# Nanobody swaps against DNA-binding protein A from Clostridia

The binder covers two neighbouring surfaces of Clostridial DNA-binding protein A: a loop at the N-terminus, acidic and then hydrophobic, and a stretch running from a helix end into an exposed strand.

Target: MDEEYLPLAVYTVPEVAKILRIGRTKAYDLIKQGKIASIRVGRSIRIPRQALENFIKREGASNIGRIQTG

Starting nanobody: QVQLVETGGGSVQAGDSLTLSCAASERLSNVKYDGWYRQVPGKEREPVAALRVSSGSTNYADSVEGRFTISRDNAKNTMYLRMSSLKPEDTAVYYCAAITRISRNMYEMYWGQGTQVTVSS

In silico complex, binder last:
């Protein structure tokens, strides 16, 4: 994980799903797999803005190198 | 259930110093970040200071830079906020926070109940 301080700007999991244009189940799976850094606050899950931005950057770079048909 | 407890709050005059302490009701393992936040009634809680436990790196809000110091005593599992040159604008309820690592990219945050700091001119 790349974050080194307490973030204030956070998203809920449904918001992350909307931003990434994926289903809520897939968003929860990504978080459970540790693909996007998350903070549990009681019964809530919050995703720091920087964590989501870092995930998007990694996926963007990865997608540039992927073979579309394969 | 783990609880963080702040102590050291109170009423002081502008220019005074105070040190806040924060301890957990039980030992927390794997703490990665300490933090202090504050809240003025009617406003959202804002960050004041943060410390990365592994490196000792610190970060401060611009409004408190040079006046406040966050620190940790790992042996006592206690974090501190040393506040000097206090101003009326520093009046708020101060909350400590600890962020523990559950697993890779998975964290849990614990908050205190808050302690009042009042600075009179």
């Amino acid at each position: 994980m790349d974050e080194e301080y307490l973030p204030l700007a956070v998203y809920t999991v449904p918001e992350v799903a909307k931003i990434l244009r994926i289903g809520r189940t897939k968003a929860y799976d990504l978080i459970k797999q540790g693909k996007i850094a998350s903070i549990r606050v009681g019964r809530s899950i919050r995703i720091p803005r920087q964590a989501l931005e870092n995930f998007i950057k990694r996926e963007g770079a990865s997608n540039i190198g992927r073979i579309q048909t394969g | 259930q783990v609880q963080l407890v702040e102590t050291g709050g109170g009423s002081v005059q502008a220019g005074d110093s105070l040190t806040l302490s924060c301890a957990a009701s039980e030992r927390l393992s794997n703490v990665k970040y300490d933090g202090w936040y504050r809240q003025v009634p009617g406003k959202e809680r804002e960050p004041v200071a943060a410390l990365r436990v592994s490196s000792g790196s610190t970060n401060y809000a611009d409004s408190v830079e040079g006046r406040f110091t966050i620190s940790r005593d790992n042996a006592k599992n206690t974090m501190y906020l040393r506040m000097s040159s206090l101003k009326p604008e520093d009046t708020a309820v101060y909350y400590c926070a600890a962020i523990t690592r559950i697993s890779r990219n998975m964290y849990e945050m614990y908050w205190g109940q808050g302690t009042q700091v009042t600075v009179s001119s």

Numbering is sequential along each chain, not by an antibody scheme. Initially, the binder's CDR3 pairs backbone to backbone with target S38 and R40, while CDR1, CDR2 and the framework meet target E3 through L8. All structures and outcomes here are computed, not measured. Each variant is compared with its parent, the best design so far.

## N105G and Y107L

Carrying N105G and Y107L, the binder is predicted to attach far less firmly. In the parent, these CDR3 residues pair with the target strand, with N105 also hydrogen-bonding to target G34 and Y107 resting against target I39. The variant has no reliable pose, so neither swap can be singled out.

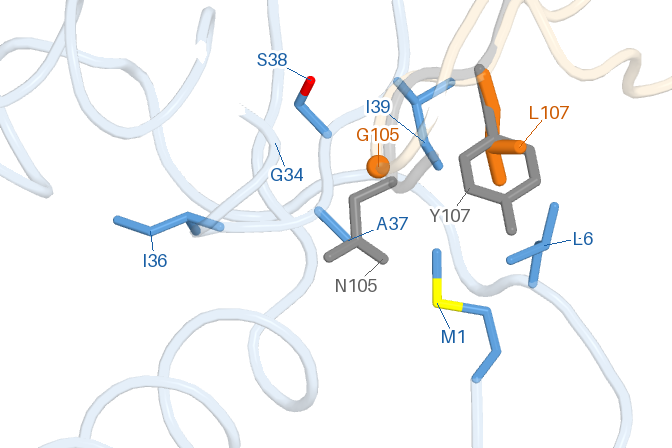
N105G and Y107L near target G34, S38 and I39, with old side chains gray, new ones orange and target residues blue. Each close-up shows one of several predicted models, with close polar atoms joined by dashes; the text goes by what most predictions agree on, which may be fewer bonds.

## Y33R and E108W

Judged against the parent, the Y33R/E108W variant's modelled hold is looser. In CDR1, tyrosine spans target E3 through L6, whereas arginine reaches only L6. In CDR3, tryptophan touches target R40 and G42 but gives up a charge complementary to R40. The binder also shifts.

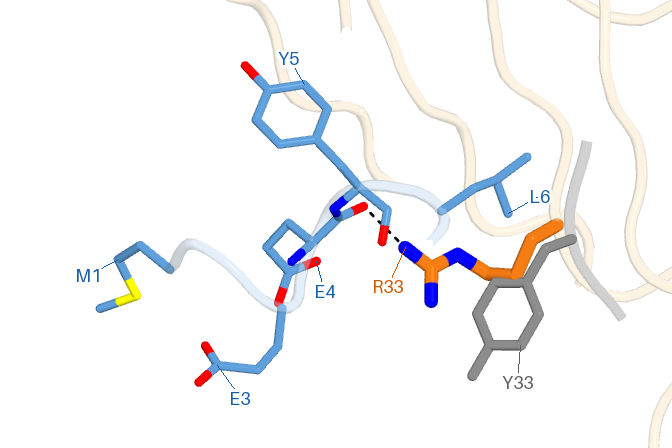
Y33R beside target E3 through L6.

## I99V and N105I

There is reason to expect that I99V with N105I makes binding much weaker. Valine shortens a CDR3 side chain lying against target L6, and isoleucine lacks the amide that bonds to target G34. No dependable pose emerges to show which matters.

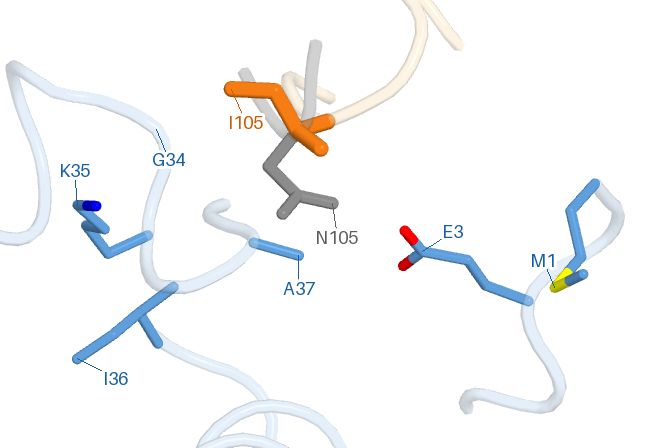
N105I near target G34 and A37.

## Y33R and I99P

After Y33R and I99P, a large loss in affinity is predicted. Both original residues contact target L6, and proline also removes a backbone NH, possibly distorting CDR3. The variant's placement is too uncertain to check this.

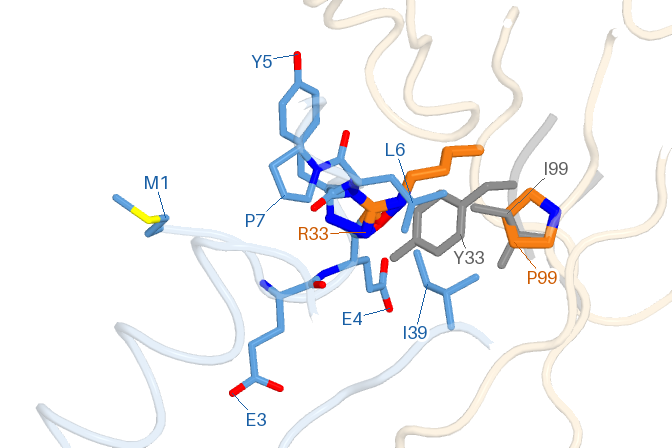
Y33R and I99P around target L6.

## M106N

The computed verdict on M106N is that it is inconsequential. CDR3's methionine leans on target K32; asparagine only grazes target S38, while binder N105 picks up target I36. The methionine contact appears dispensable, and the parent stays.

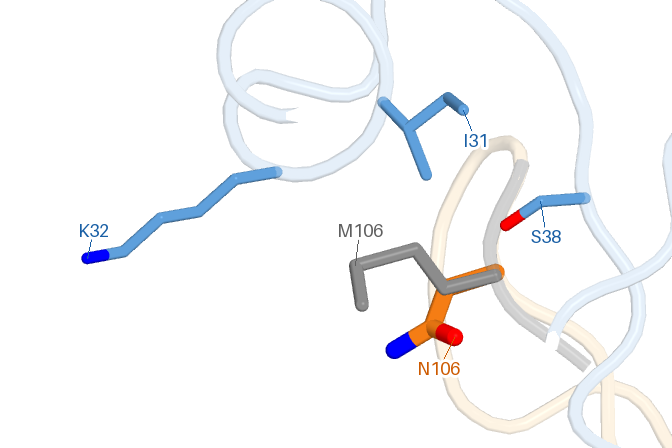
M106N near target K32 and S38.

## Y107K

Put simply, Y107K is predicted to make the binder stick less tightly. Lysine preserves backbone pairing with target S38 and R40 but loses contact with I39. The binder shifts, gaining target M1 and D2 while losing its I99 contact with target L6. The ring probably provides hydrophobic support that lysine cannot.

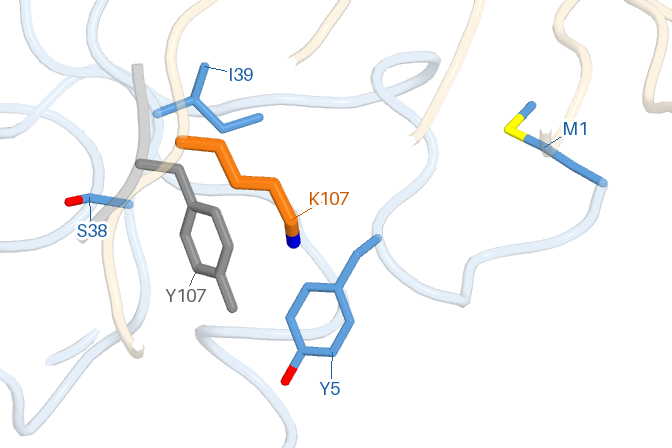
Y107K beside target S38 and I39.

## Y33I

Carrying Y33I, the binder is expected to attach more firmly. Isoleucine touches only target Y5, giving up tyrosine's broader coverage and its hydrogen bond to target E3. Binder I99 leaves target L6, but framework Y37 gains a hydrogen bond to target P7's backbone. The smaller residue may let the target loop settle better. This becomes the parent.

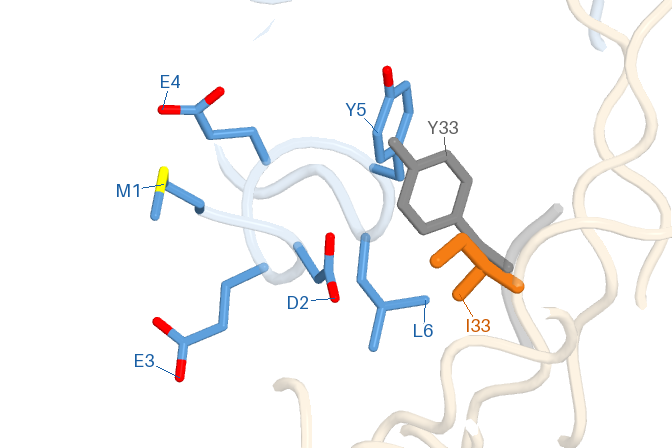
Y33I beside target E3 through L6.

## N105D and Y107D

The N105D/Y107D variant's predicted hold is far looser than the parent's. Binder Y107 now contacts target Y5 as well as I39, and N105 still bonds to target G34's backbone. Aspartates supply neither ring nor amide donor, and add negative charge near an acidic loop. No trustworthy pose remains.

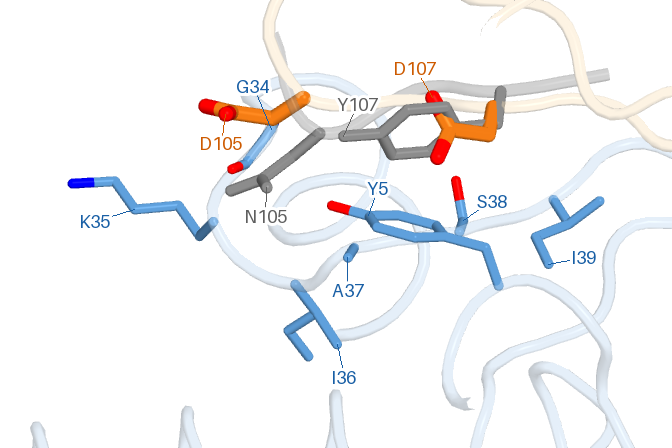
N105D and Y107D, overlaid on the parent's pose, near target Y5, G34 and I39.

## G35R and R104P

G35R with R104P is expected to make binding much weaker. In CDR1, arginine presses on target L6, which glycine only skims; in CDR3, proline loses a faint contact with target Q33 and G34. The binder moves and its Y37 bond to target P7 disappears. Crowding or loop distortion could be responsible.

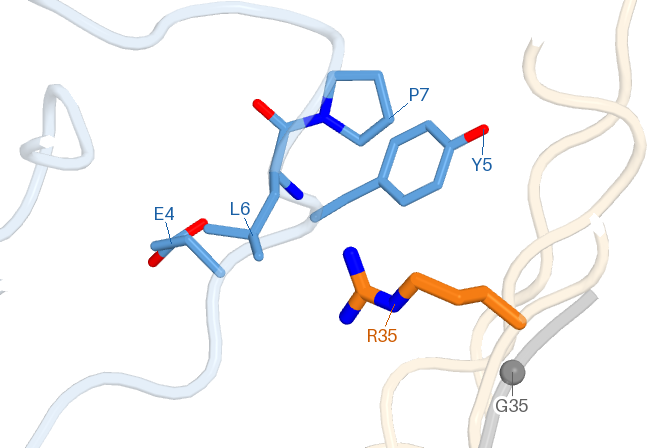
G35R near target L6 and P7.

## R52N and S103G

After R52N and S103G, the prediction is a gain in affinity. CDR2's arginine rests on target D2, whereas asparagine hydrogen-bonds to target E4 and the backbone of E3. Binder K32 and I33 reach target E3, and N59 bonds to target E4's backbone. CDR3 position 103 makes no lasting contact either way. The polar network is a plausible cause, though the swaps are not separated. Both carry forward.

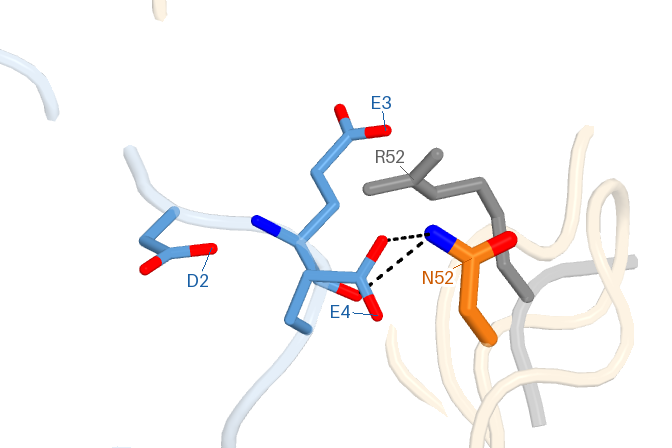
R52N beside target D2, E3 and E4.

## K32R and S57H

The computed verdict on K32R with S57H is favorable. CDR1's arginine keeps lysine's contact with target E3 and adds a salt bridge, although binder N52 loses its bond to that residue's backbone. CDR2 position 57 only brushes target E4, before and after. The salt bridge is the likelier contributor, but both swaps enter the parent together.

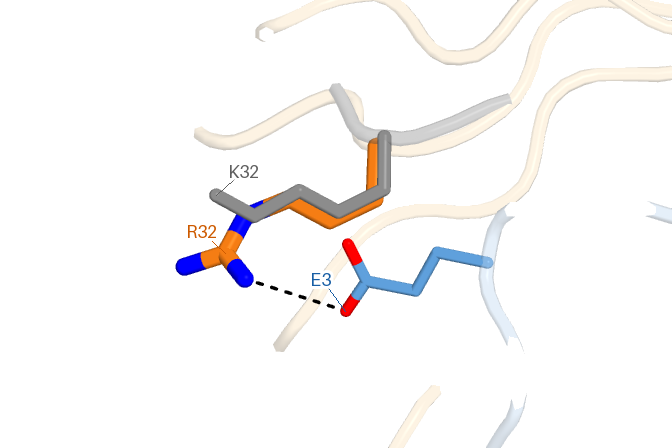
K32R beside target E3.

## R32K and Y107D

R32K with Y107D should make the binder stick far less tightly, by prediction. Lysine loses the salt bridge to target E3. Aspartate keeps the strand pairing but abandons tyrosine's contacts with target M1, E3 and I39. Binder A50 and N59 also lose their grip on target Y5. Backbone pairing alone seems insufficient.

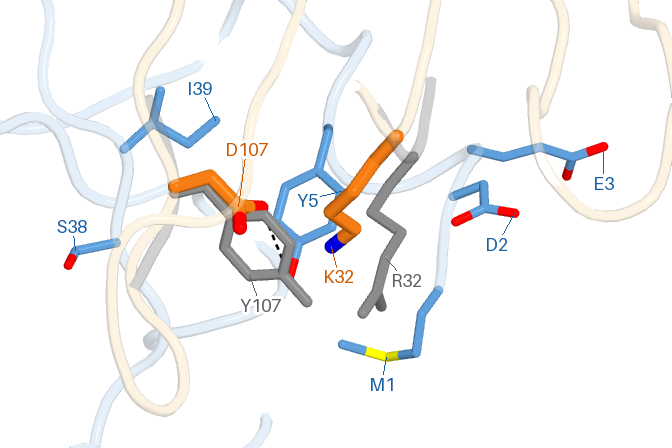
R32K and Y107D near target M1, E3 and I39.

## I33Y and H57R

Carrying I33Y and H57R, the binder is predicted to attach much less firmly. The restored tyrosine meets target L6 instead of E3, binder R32 loses its salt bridge, and binder Y37 leaves target L6. Position 57 still hardly reaches target E4, so suspicion falls mainly on the tyrosine's bulk.

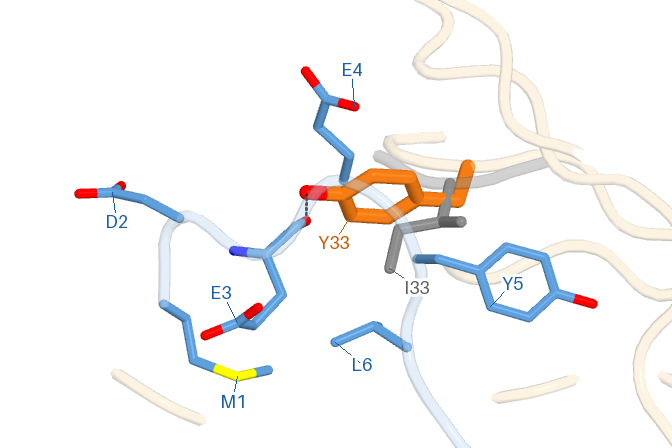
I33Y near target E3 and L6.

## R104Q

Against the parent, the R104Q variant's modelled hold is neither firmer nor looser. Arginine hydrogen-bonds to target Q33's backbone, while glutamine just skims target G34. That bond apparently contributes little, and the parent is unchanged.

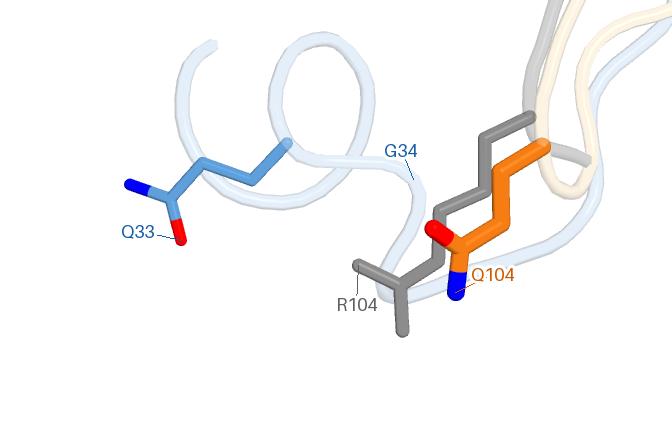
R104Q near target Q33 and G34.

## G35Y

There is reason to expect that G35Y makes binding far weaker. Tyrosine fills space against target L6 and P7, but framework Y37 and P47 lose L6, and the Y37 bond to P7 goes too. Glycine probably leaves room for the target loop to reach the framework.

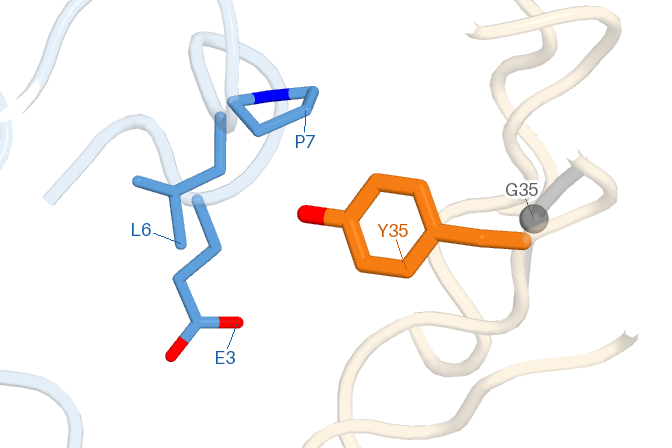
G35Y against target L6 and P7.

## N59V and N105I

After N59V and N105I, predicted affinity falls steeply. In CDR2, valine forfeits hydrogen bonds to target E4 and Y5. Isoleucine keeps the pairing with target S38 and adds contact with I36, but loses the bond to G34. Both swaps remove hydrogen-bonding amides, and their costs cannot be separated.

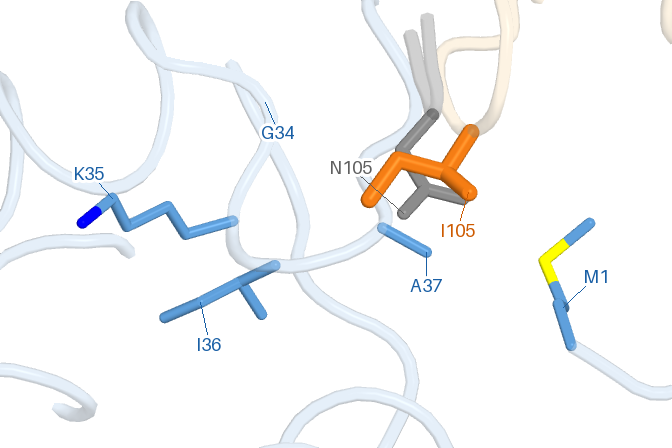
N105I near target G34, I36 and A37.

## M106Y

The computed verdict on M106Y is detrimental. Methionine lightly touches target I31, K32 and S38; tyrosine brushes only S38. Binder R104 loses its bond to target Q33, while A50 and N52 gain contacts with the target's N-terminal loop. These changes do not clearly explain the loss.

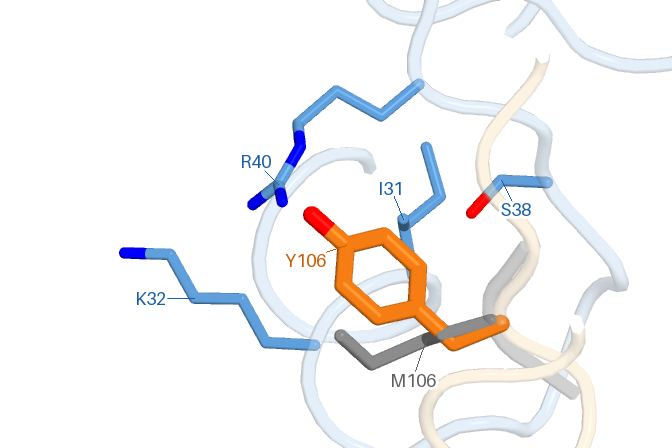
M106Y near target I31, K32 and S38.

## I33Y and R104N

Put simply, I33Y with R104N is predicted to make the binder stick much less tightly. Asparagine retains the bond to target Q33. Tyrosine trades target E3 for backbone bonds to M1 and D2, while binder N52 and N59 lose their bonds to target E4 and Y5, respectively. The ring again seems to unsettle the loop, though it is not tested alone here.

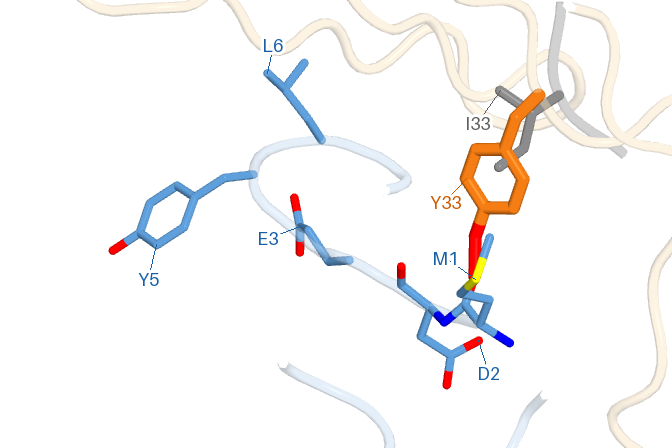
I33Y near target M1, D2 and E3.

## I99W and R104Q

Carrying I99W and R104Q, the binder is expected to attach far less firmly. Tryptophan meets target I39 instead of P7, and hydrogen bonds from binder Y37 to target P7 and binder N59 to target Y5 vanish. Glutamine loses the bond to target Q33, but was neutral alone, which points to tryptophan's bulk.

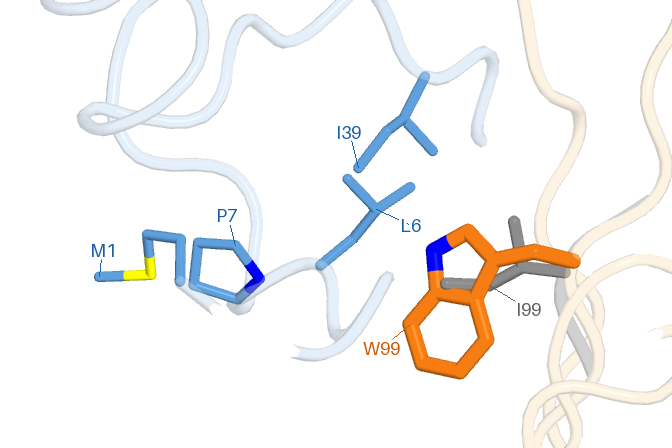
I99W near target P7 and I39.

## The resulting design

The best design combines K32R, Y33I, R52N, S57H and S103G. Its predicted binding is far better than the start's, and its interface is modelled with confidence.

Final sequence: QVQLVETGGGSVQAGDSLTLSCAASERLSNVRIDGWYRQVPGKEREPVAALNVSSGHTNYADSVEGRFTISRDNAKNTMYLRMSSLKPEDTAVYYCAAITRIGRNMYEMYWGQGTQVTVSS

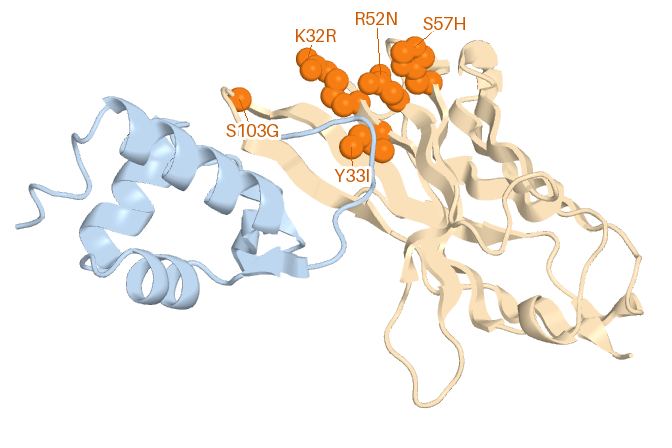
The final complex, target pale blue and binder pale orange, with side chains that differ from the start as orange spheres.

## What this target wants

Along the target strand, the predictions favor keeping CDR3's backbone pairing with S38 and R40. Around it, they favor an amide at binder 105 for target G34, tyrosine at 107 for target I39 and the N-terminus, and glutamate at 108 opposite R40. Of these, only 107 was changed alone.

At the target's acidic loop, they favor arginine at binder 32 for E3 and asparagines at 52 and 59 for E4 and Y5, on evidence from paired swaps. They also favor leaving room: isoleucine at 33 and 99 and glycine at 35, so that framework Y37 and P47 can meet target L6 through L8.

Binder positions 104 and 106 tolerate glutamine and asparagine, respectively. The predictions argue against bulky rings at 33, 35, 99 and 106, charged residues at 107, and added contacts that displace the target's N-terminal loop.